# Side-chain replacements in a nanobody designed against GspF

The target was general secretion pathway protein GspF from Gammaproteobacteria, possibly a single domain of it.

Target sequence: MYSVQPKTAEEYVRLVEQALIEIDELRACFEFDMEDAGGQLGYLEPLEQGLKELRASMADGSYHFENRDLAFMEIANKYKSQLPFAHLLAVINHTHRNGLAVDEA

The site centered on a helix bearing acidic E22, D24 and E25 beside nonpolar L26, A28, C29 and F30, with F32, P84 and F85 in nearby loops. The starting nanobody was the first template, the design on which variants were built until one outranked it.

Starting sequence: QVQLVESGGGLVQAGGSLRLSCAASGSIFGIRIMGWYRQAPGKQRELVAAIFSSGGTIYADSVKGRFTISRDNAKNTVYLQMNSLKPGDTAVYYCNLRRLIDGEYQYYWGQGTQVTVSS

All structures and outcomes below were predicted by computation, and none was measured. Replacements always refer to the binder.

## 1. I58V and Y105N

In CDR2, I58 lay against target L26, C29, F30 and P84, while Y105 in CDR3 hydrogen-bonded to target E25. The ranking was essentially unchanged, and the template stayed. V58 retained target L26 and F30, and N105 only grazed E25, suggesting that the lost contacts were dispensable here.

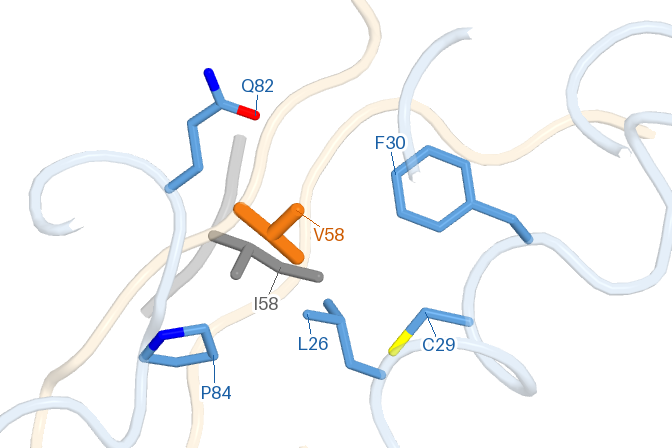
I58V near target L26, C29, F30 and P84, with the old side chain gray, the new one orange and target residues blue. Throughout, dashed lines are the polar contacts of just the one model drawn; the discussion ignores those that don't recur across predictions.

## 2. S53W

S53 in CDR2 had no consistent target contact. Its replacement gave a predicted gain and entered the template. W53 reached target Y2, so the large ring probably buried surface that serine could not.

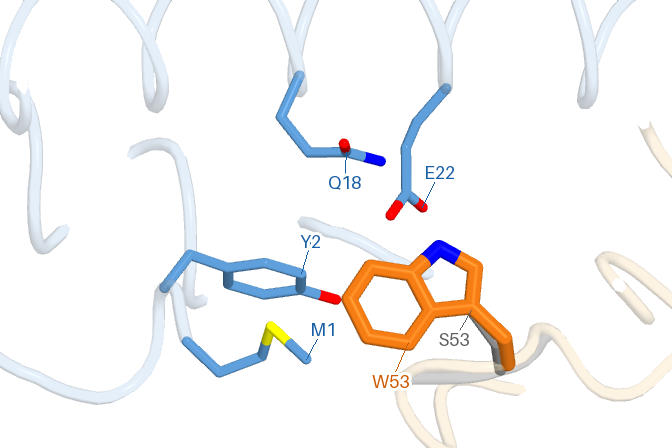
S53W with target M1, Y2, Q18 and E22.

## 3. I33V and S54V

I33 in CDR1 rested on target E25 and C29, and S54 in CDR2 on target Y2. The variant ranked lower. V54 added target E22, but V33 scarcely reached its partners, and binder R98 lost its hydrogen bond to the target A28 backbone. Looser packing at position 33 may have contributed, although neither replacement was isolated.

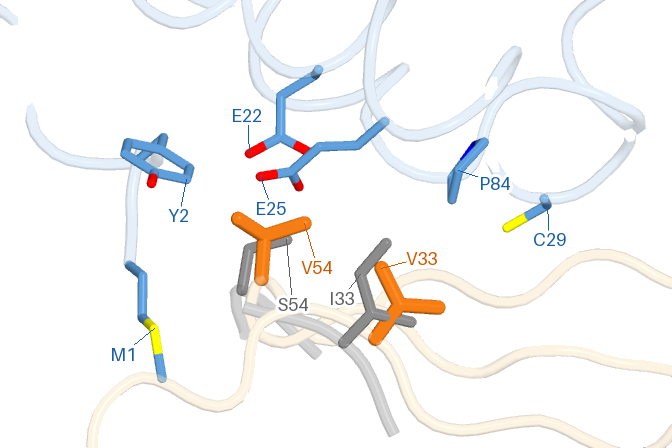
S54V and I33V with target Y2, E22, E25 and C29.

## 4. R32S and Y105I

Both original residues engaged target E25, R32 in CDR1 through a salt bridge and Y105 through a hydrogen bond. The predicted effect was negative. S32 made no lasting contact and I105 only brushed E25, so the acid lost polar partners, a likely cost.

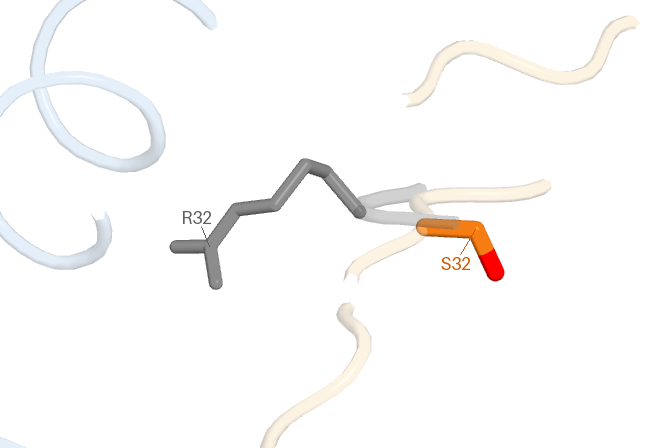
R32S, with the old binder overlaid on the new pose and no target residue close enough to draw.

## 5. S54D and T57P

S54 touched target Y2, and T57, also in CDR2, skimmed target P84. The calculation disfavored the pair. P57 remained marginal, D54 had no stable partner, and binder I58 lost target P84. A carboxylate may have been unwelcome near the acidic helix, or proline may have distorted the loop.

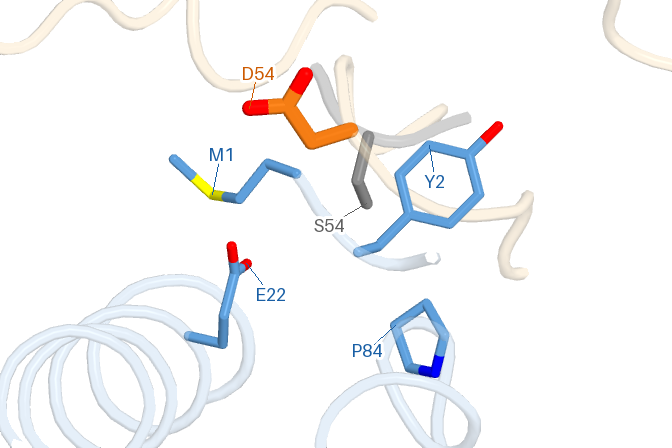
S54D with target M1, Y2, E22 and P84.

## 6. F52R and G56I

In CDR2, F52 sat against target E25, L26, C29 and P84, while G56 lay at the edge of P84. The variant ranked far lower. It could not be placed reliably on the target, leaving no contacts to interpret. Losing the central ring or crowding the glycine position could each have disrupted the fit.

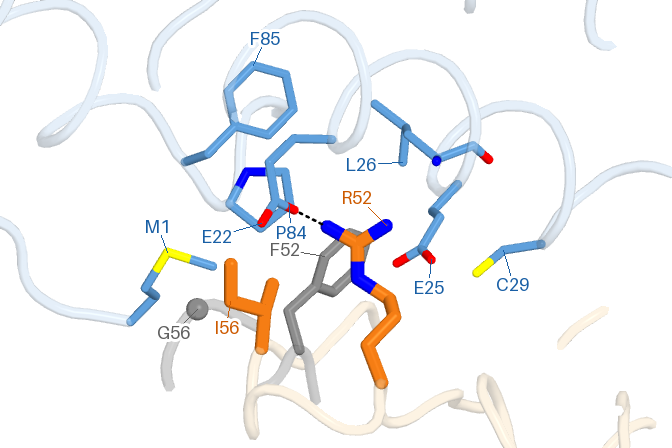
F52R and G56I with target E22, E25, L26, C29 and P84.

## 7. I31V and Y105R

I31 in CDR1 had no regular partner, and Y105 hydrogen-bonded to target E25. The variant ranked higher and became the template. V31 stayed out of contact, whereas R105 formed salt bridges with target D24 and E25, making charge complementarity the likelier explanation. Binder R32 gave up its bridge to E25 and gained target Q18 and I21.

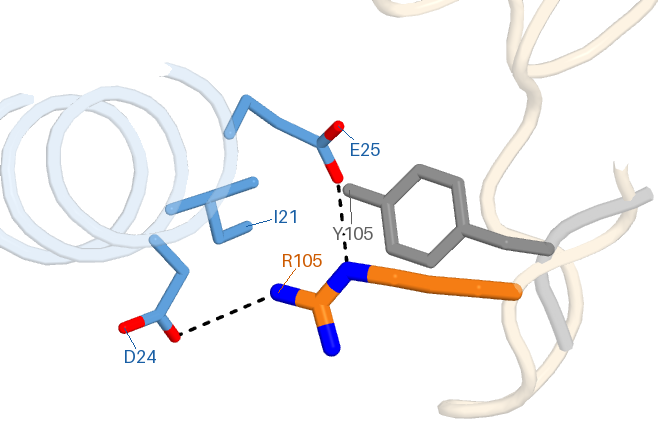
Y105R with target I21, D24 and E25.

## 8. S54F and R105G

In the new template, S54 hydrogen-bonded to target E22 and the P84 backbone and touched F85, while R105 bridged target D24 and E25. A large predicted loss followed. No dependable pose emerged, plausibly because the pair removed both sets of polar contacts and put a bulky ring in place of a small side chain.

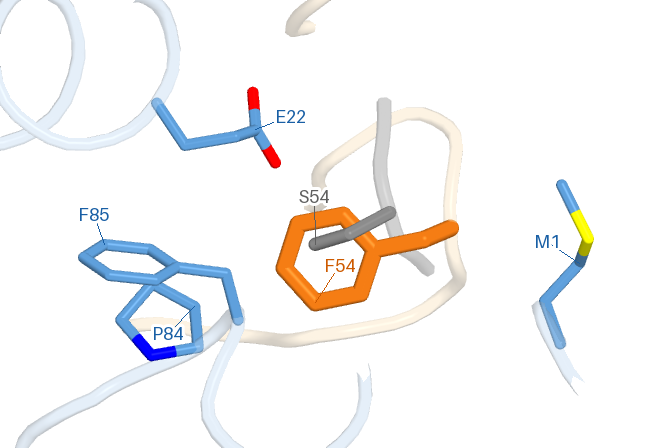
S54F overlaid on the earlier design's pose, with target E22, P84 and F85.

## 9. F52Y and I58L

F52 and I58 shared target L26, C29 and P84, with F52 also reaching E22 and E25, and I58 reaching F30. The predicted effect was strongly negative. The binding pose became uncertain, suggesting that this patch was sensitive to an added hydroxyl, altered branching or both.

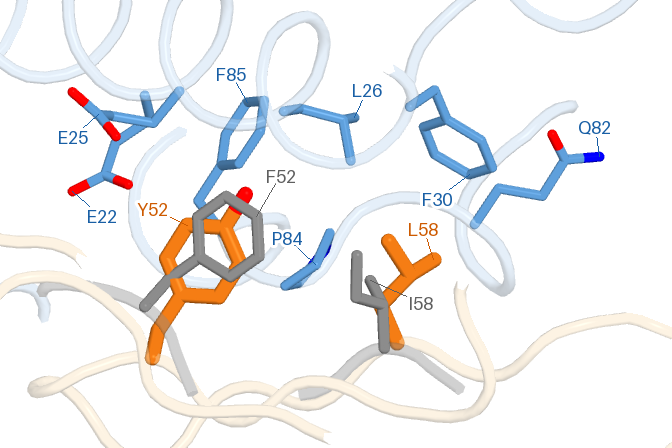
F52Y and I58L with target E22, E25, L26, F30 and P84.

## 10. R32I and S54N

R32 hydrogen-bonded to target Q18, formed a salt bridge with E22 and lay along I21 and E25. S54 bonded to target E22 and the P84 backbone. The variant ranked lower. I32 kept only target E25, and N54 touched only target Y2, so lost polar bonds were the probable cause.

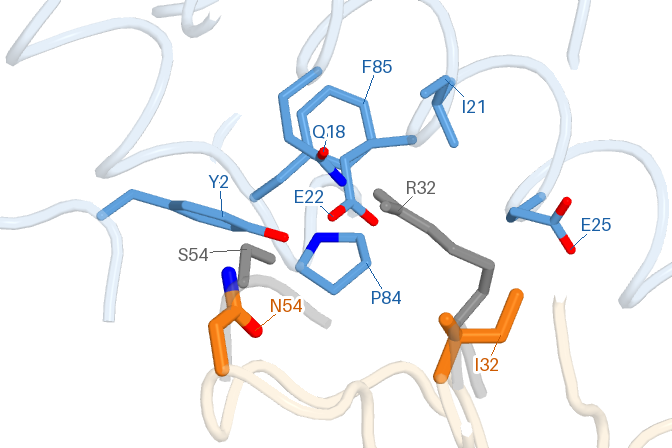
S54N and R32I with target Y2, Q18, I21, E22 and E25.

## 11. F52Q and R98W

F52 spanned the target helix and P84, while R98 in CDR3 hydrogen-bonded to the target A28 backbone. This pair was strongly disfavored by the calculation. Q52 hydrogen-bonded to target E22 and E25, and W98 leaned on target E25 and A28, but binder R32 lost its bonds to Q18 and E22. The new contacts apparently could not offset the missing nonpolar packing and positive charge.

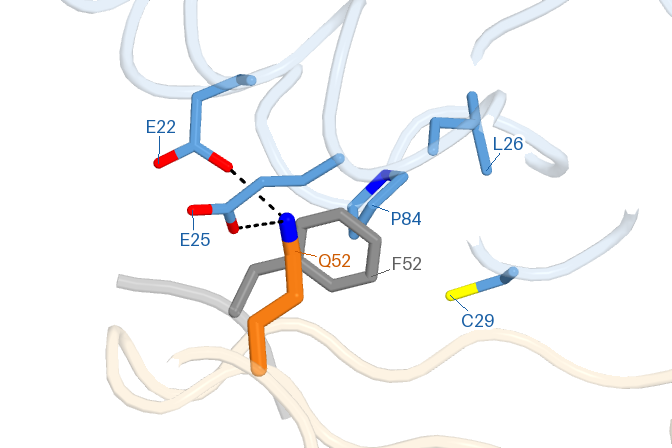
F52Q with target E22, E25, L26, C29 and P84.

## 12. F52Y and L100R

F52 covered target E22, E25, L26, C29 and P84, and L100 in CDR3 touched target I21. The variant ranked far lower. R100 formed a salt bridge with target E25, but Y52 left E25, L26 and C29 and lay against E22, P84 and F85. The hydroxyl may have displaced the ring from its nonpolar seat.

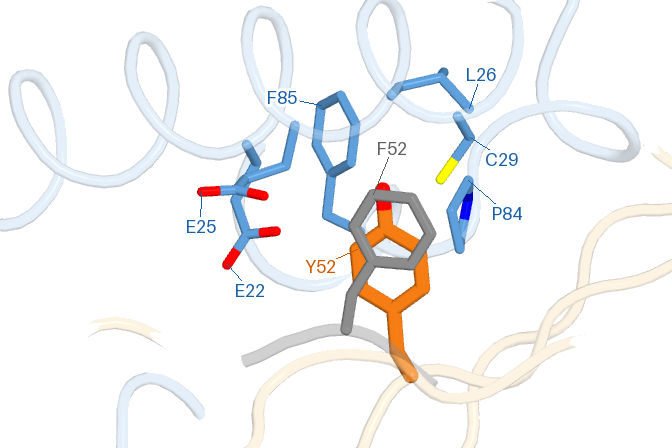
F52Y with target E22, L26, C29, P84 and F85.

## 13. A50G

A50 in CDR2 made only glancing contact with target C29. Removing its methyl group produced a large predicted loss. G50 had no persistent contact, and binder R32, F52 and W53 lost target I21, E22 and Q18, respectively. The direct contact hardly explained so large an effect; alanine may have braced the loop.

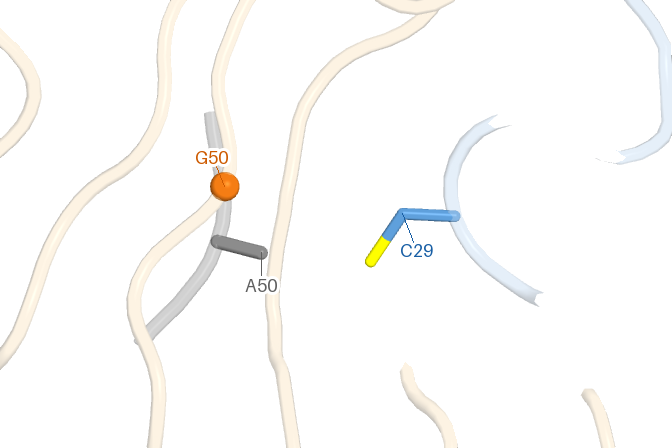
A50G with target C29.

## 14. G30N

G30 in CDR1 had no settled contact with the target. The calculation favored asparagine, which was carried forward. N30 also lacked a partner, although binder Y37 and R98 gained packing against target C29. The contacts offered no direct explanation, and the effect may have come through loop shape.

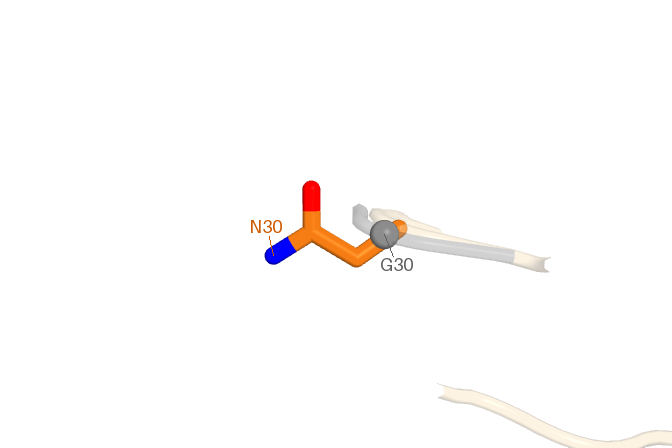
G30N, with no target residue close enough to draw.

## 15. R32F

R32 engaged target Q18, I21, E22 and E25. With phenylalanine there, the design ranked far lower. F32 retained only E25, while binder W53 lost target E22 and binder S54 lost target F85. This single replacement suggested that the position needed a flexible, positively charged hydrogen-bond donor more than bulk.

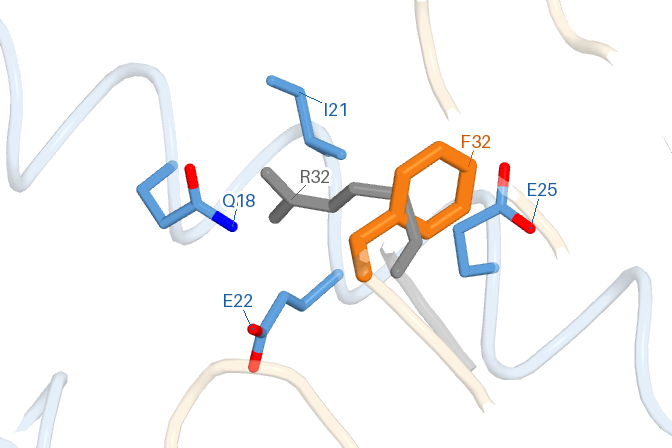
R32F with target Q18, I21, E22 and E25.

## 16. I33L and L100R

I33 rested on target E25, and L100 on target I21. The predicted effect was positive, and both replacements joined the template. L33 only grazed target C29, whereas R100 kept I21 and added salt bridges to target D24 and E25. Extra charge at the acidic patch probably helped, which also pointed to F52Y as the liability in variant 12.

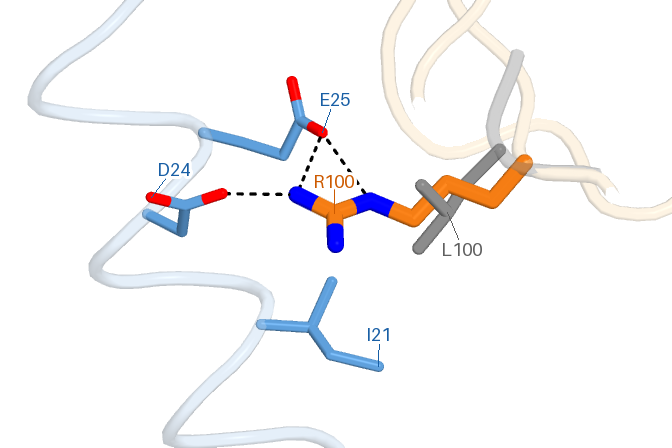
L100R with target I21, D24 and E25.

## 17. R32K

R32 still bonded to target Q18 and E22 and lay along I21 and E25. The variant ranked about level with the template and was not adopted. K32 preserved these contacts except the E22 salt bridge, so another long, positive side chain appeared sufficient.

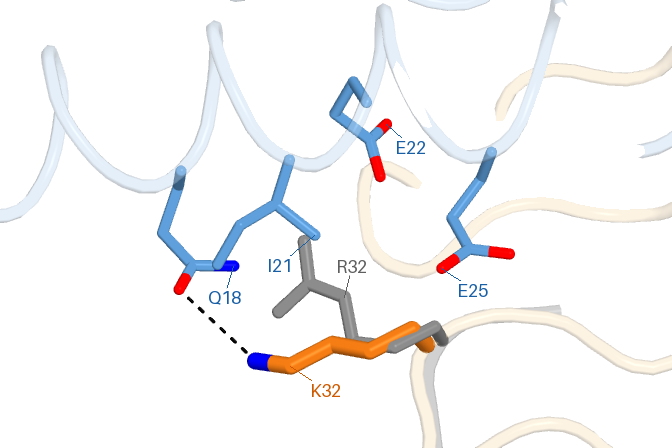
R32K with target Q18, I21, E22 and E25.

## 18. F52Y and R105E

F52 occupied the patch around target L26 and C29, while R105 paired with target D24 and E25. The predicted loss was large. No reliable complex was obtained, but E105 would likely have been repelled by those acids, and tyrosine at position 52 had accompanied large losses before.

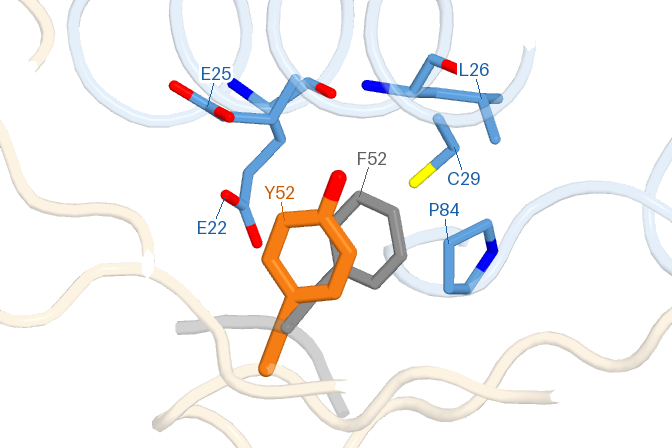
F52Y overlaid on the earlier design's pose, with target E22, E25, L26, C29 and P84.

## 19. S54G

S54 hydrogen-bonded to target E22 through both backbone and side chain and touched F85. Glycine ranked lower. G54 held no steady contact, and binder R32 and F52 also lost contacts, suggesting that the serine hydroxyl helped anchor CDR2 on the helix.

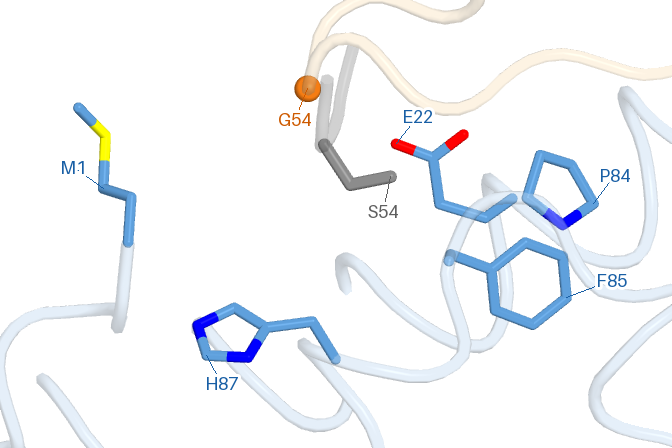
S54G with target E22, P84 and F85.

## The final design

Variant 16 was the best overall, carrying G30N, I31V, I33L, S53W, L100R and Y105R. It ranked far above the starting nanobody, and its interface was predicted with confidence.

Final sequence: QVQLVESGGGLVQAGGSLRLSCAASGSIFNVRLMGWYRQAPGKQRELVAAIFWSGGTIYADSVKGRFTISRDNAKNTVYLQMNSLKPGDTAVYYCNLRRRIDGERQYYWGQGTQVTVSS

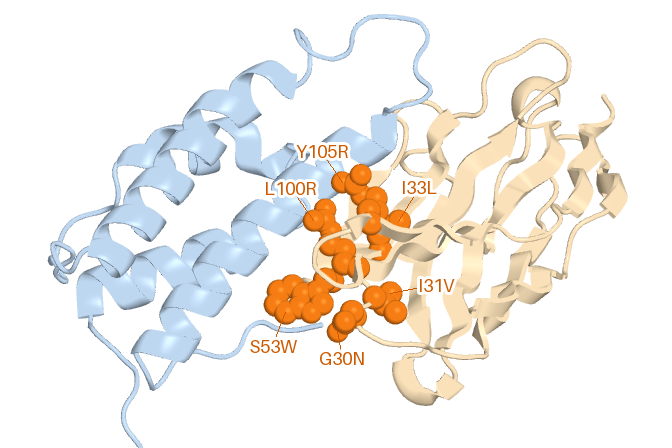
The final complex, with the target pale blue, the binder pale orange and side chains that differ from the start as orange spheres.

## What the predictions favored

The predictions favored long, positive side chains facing the acidic helix. Binder R100 and R105 paired with target D24 and E25, binder R98 also engaged E25, and either arginine or lysine at position 32 reached target Q18 and I21.

In CDR2, they favored phenylalanine at 52 over target L26, C29 and P84, supported by alanine at 50, tryptophan at 53 against target Q18 and E22, and serine at 54 bonded to E22. Position 58 accepted isoleucine or valine. Framework Y37, R45, L47 and W109 covered target C29, F30 and F32, but were never varied.

The clearest choices to avoid were glycine at binder positions 50 or 54 and phenylalanine at 32, each disfavored on its own. Every variant that replaced F52, even with tyrosine, or introduced an acid also ranked lower, although those replacements were tested only in pairs.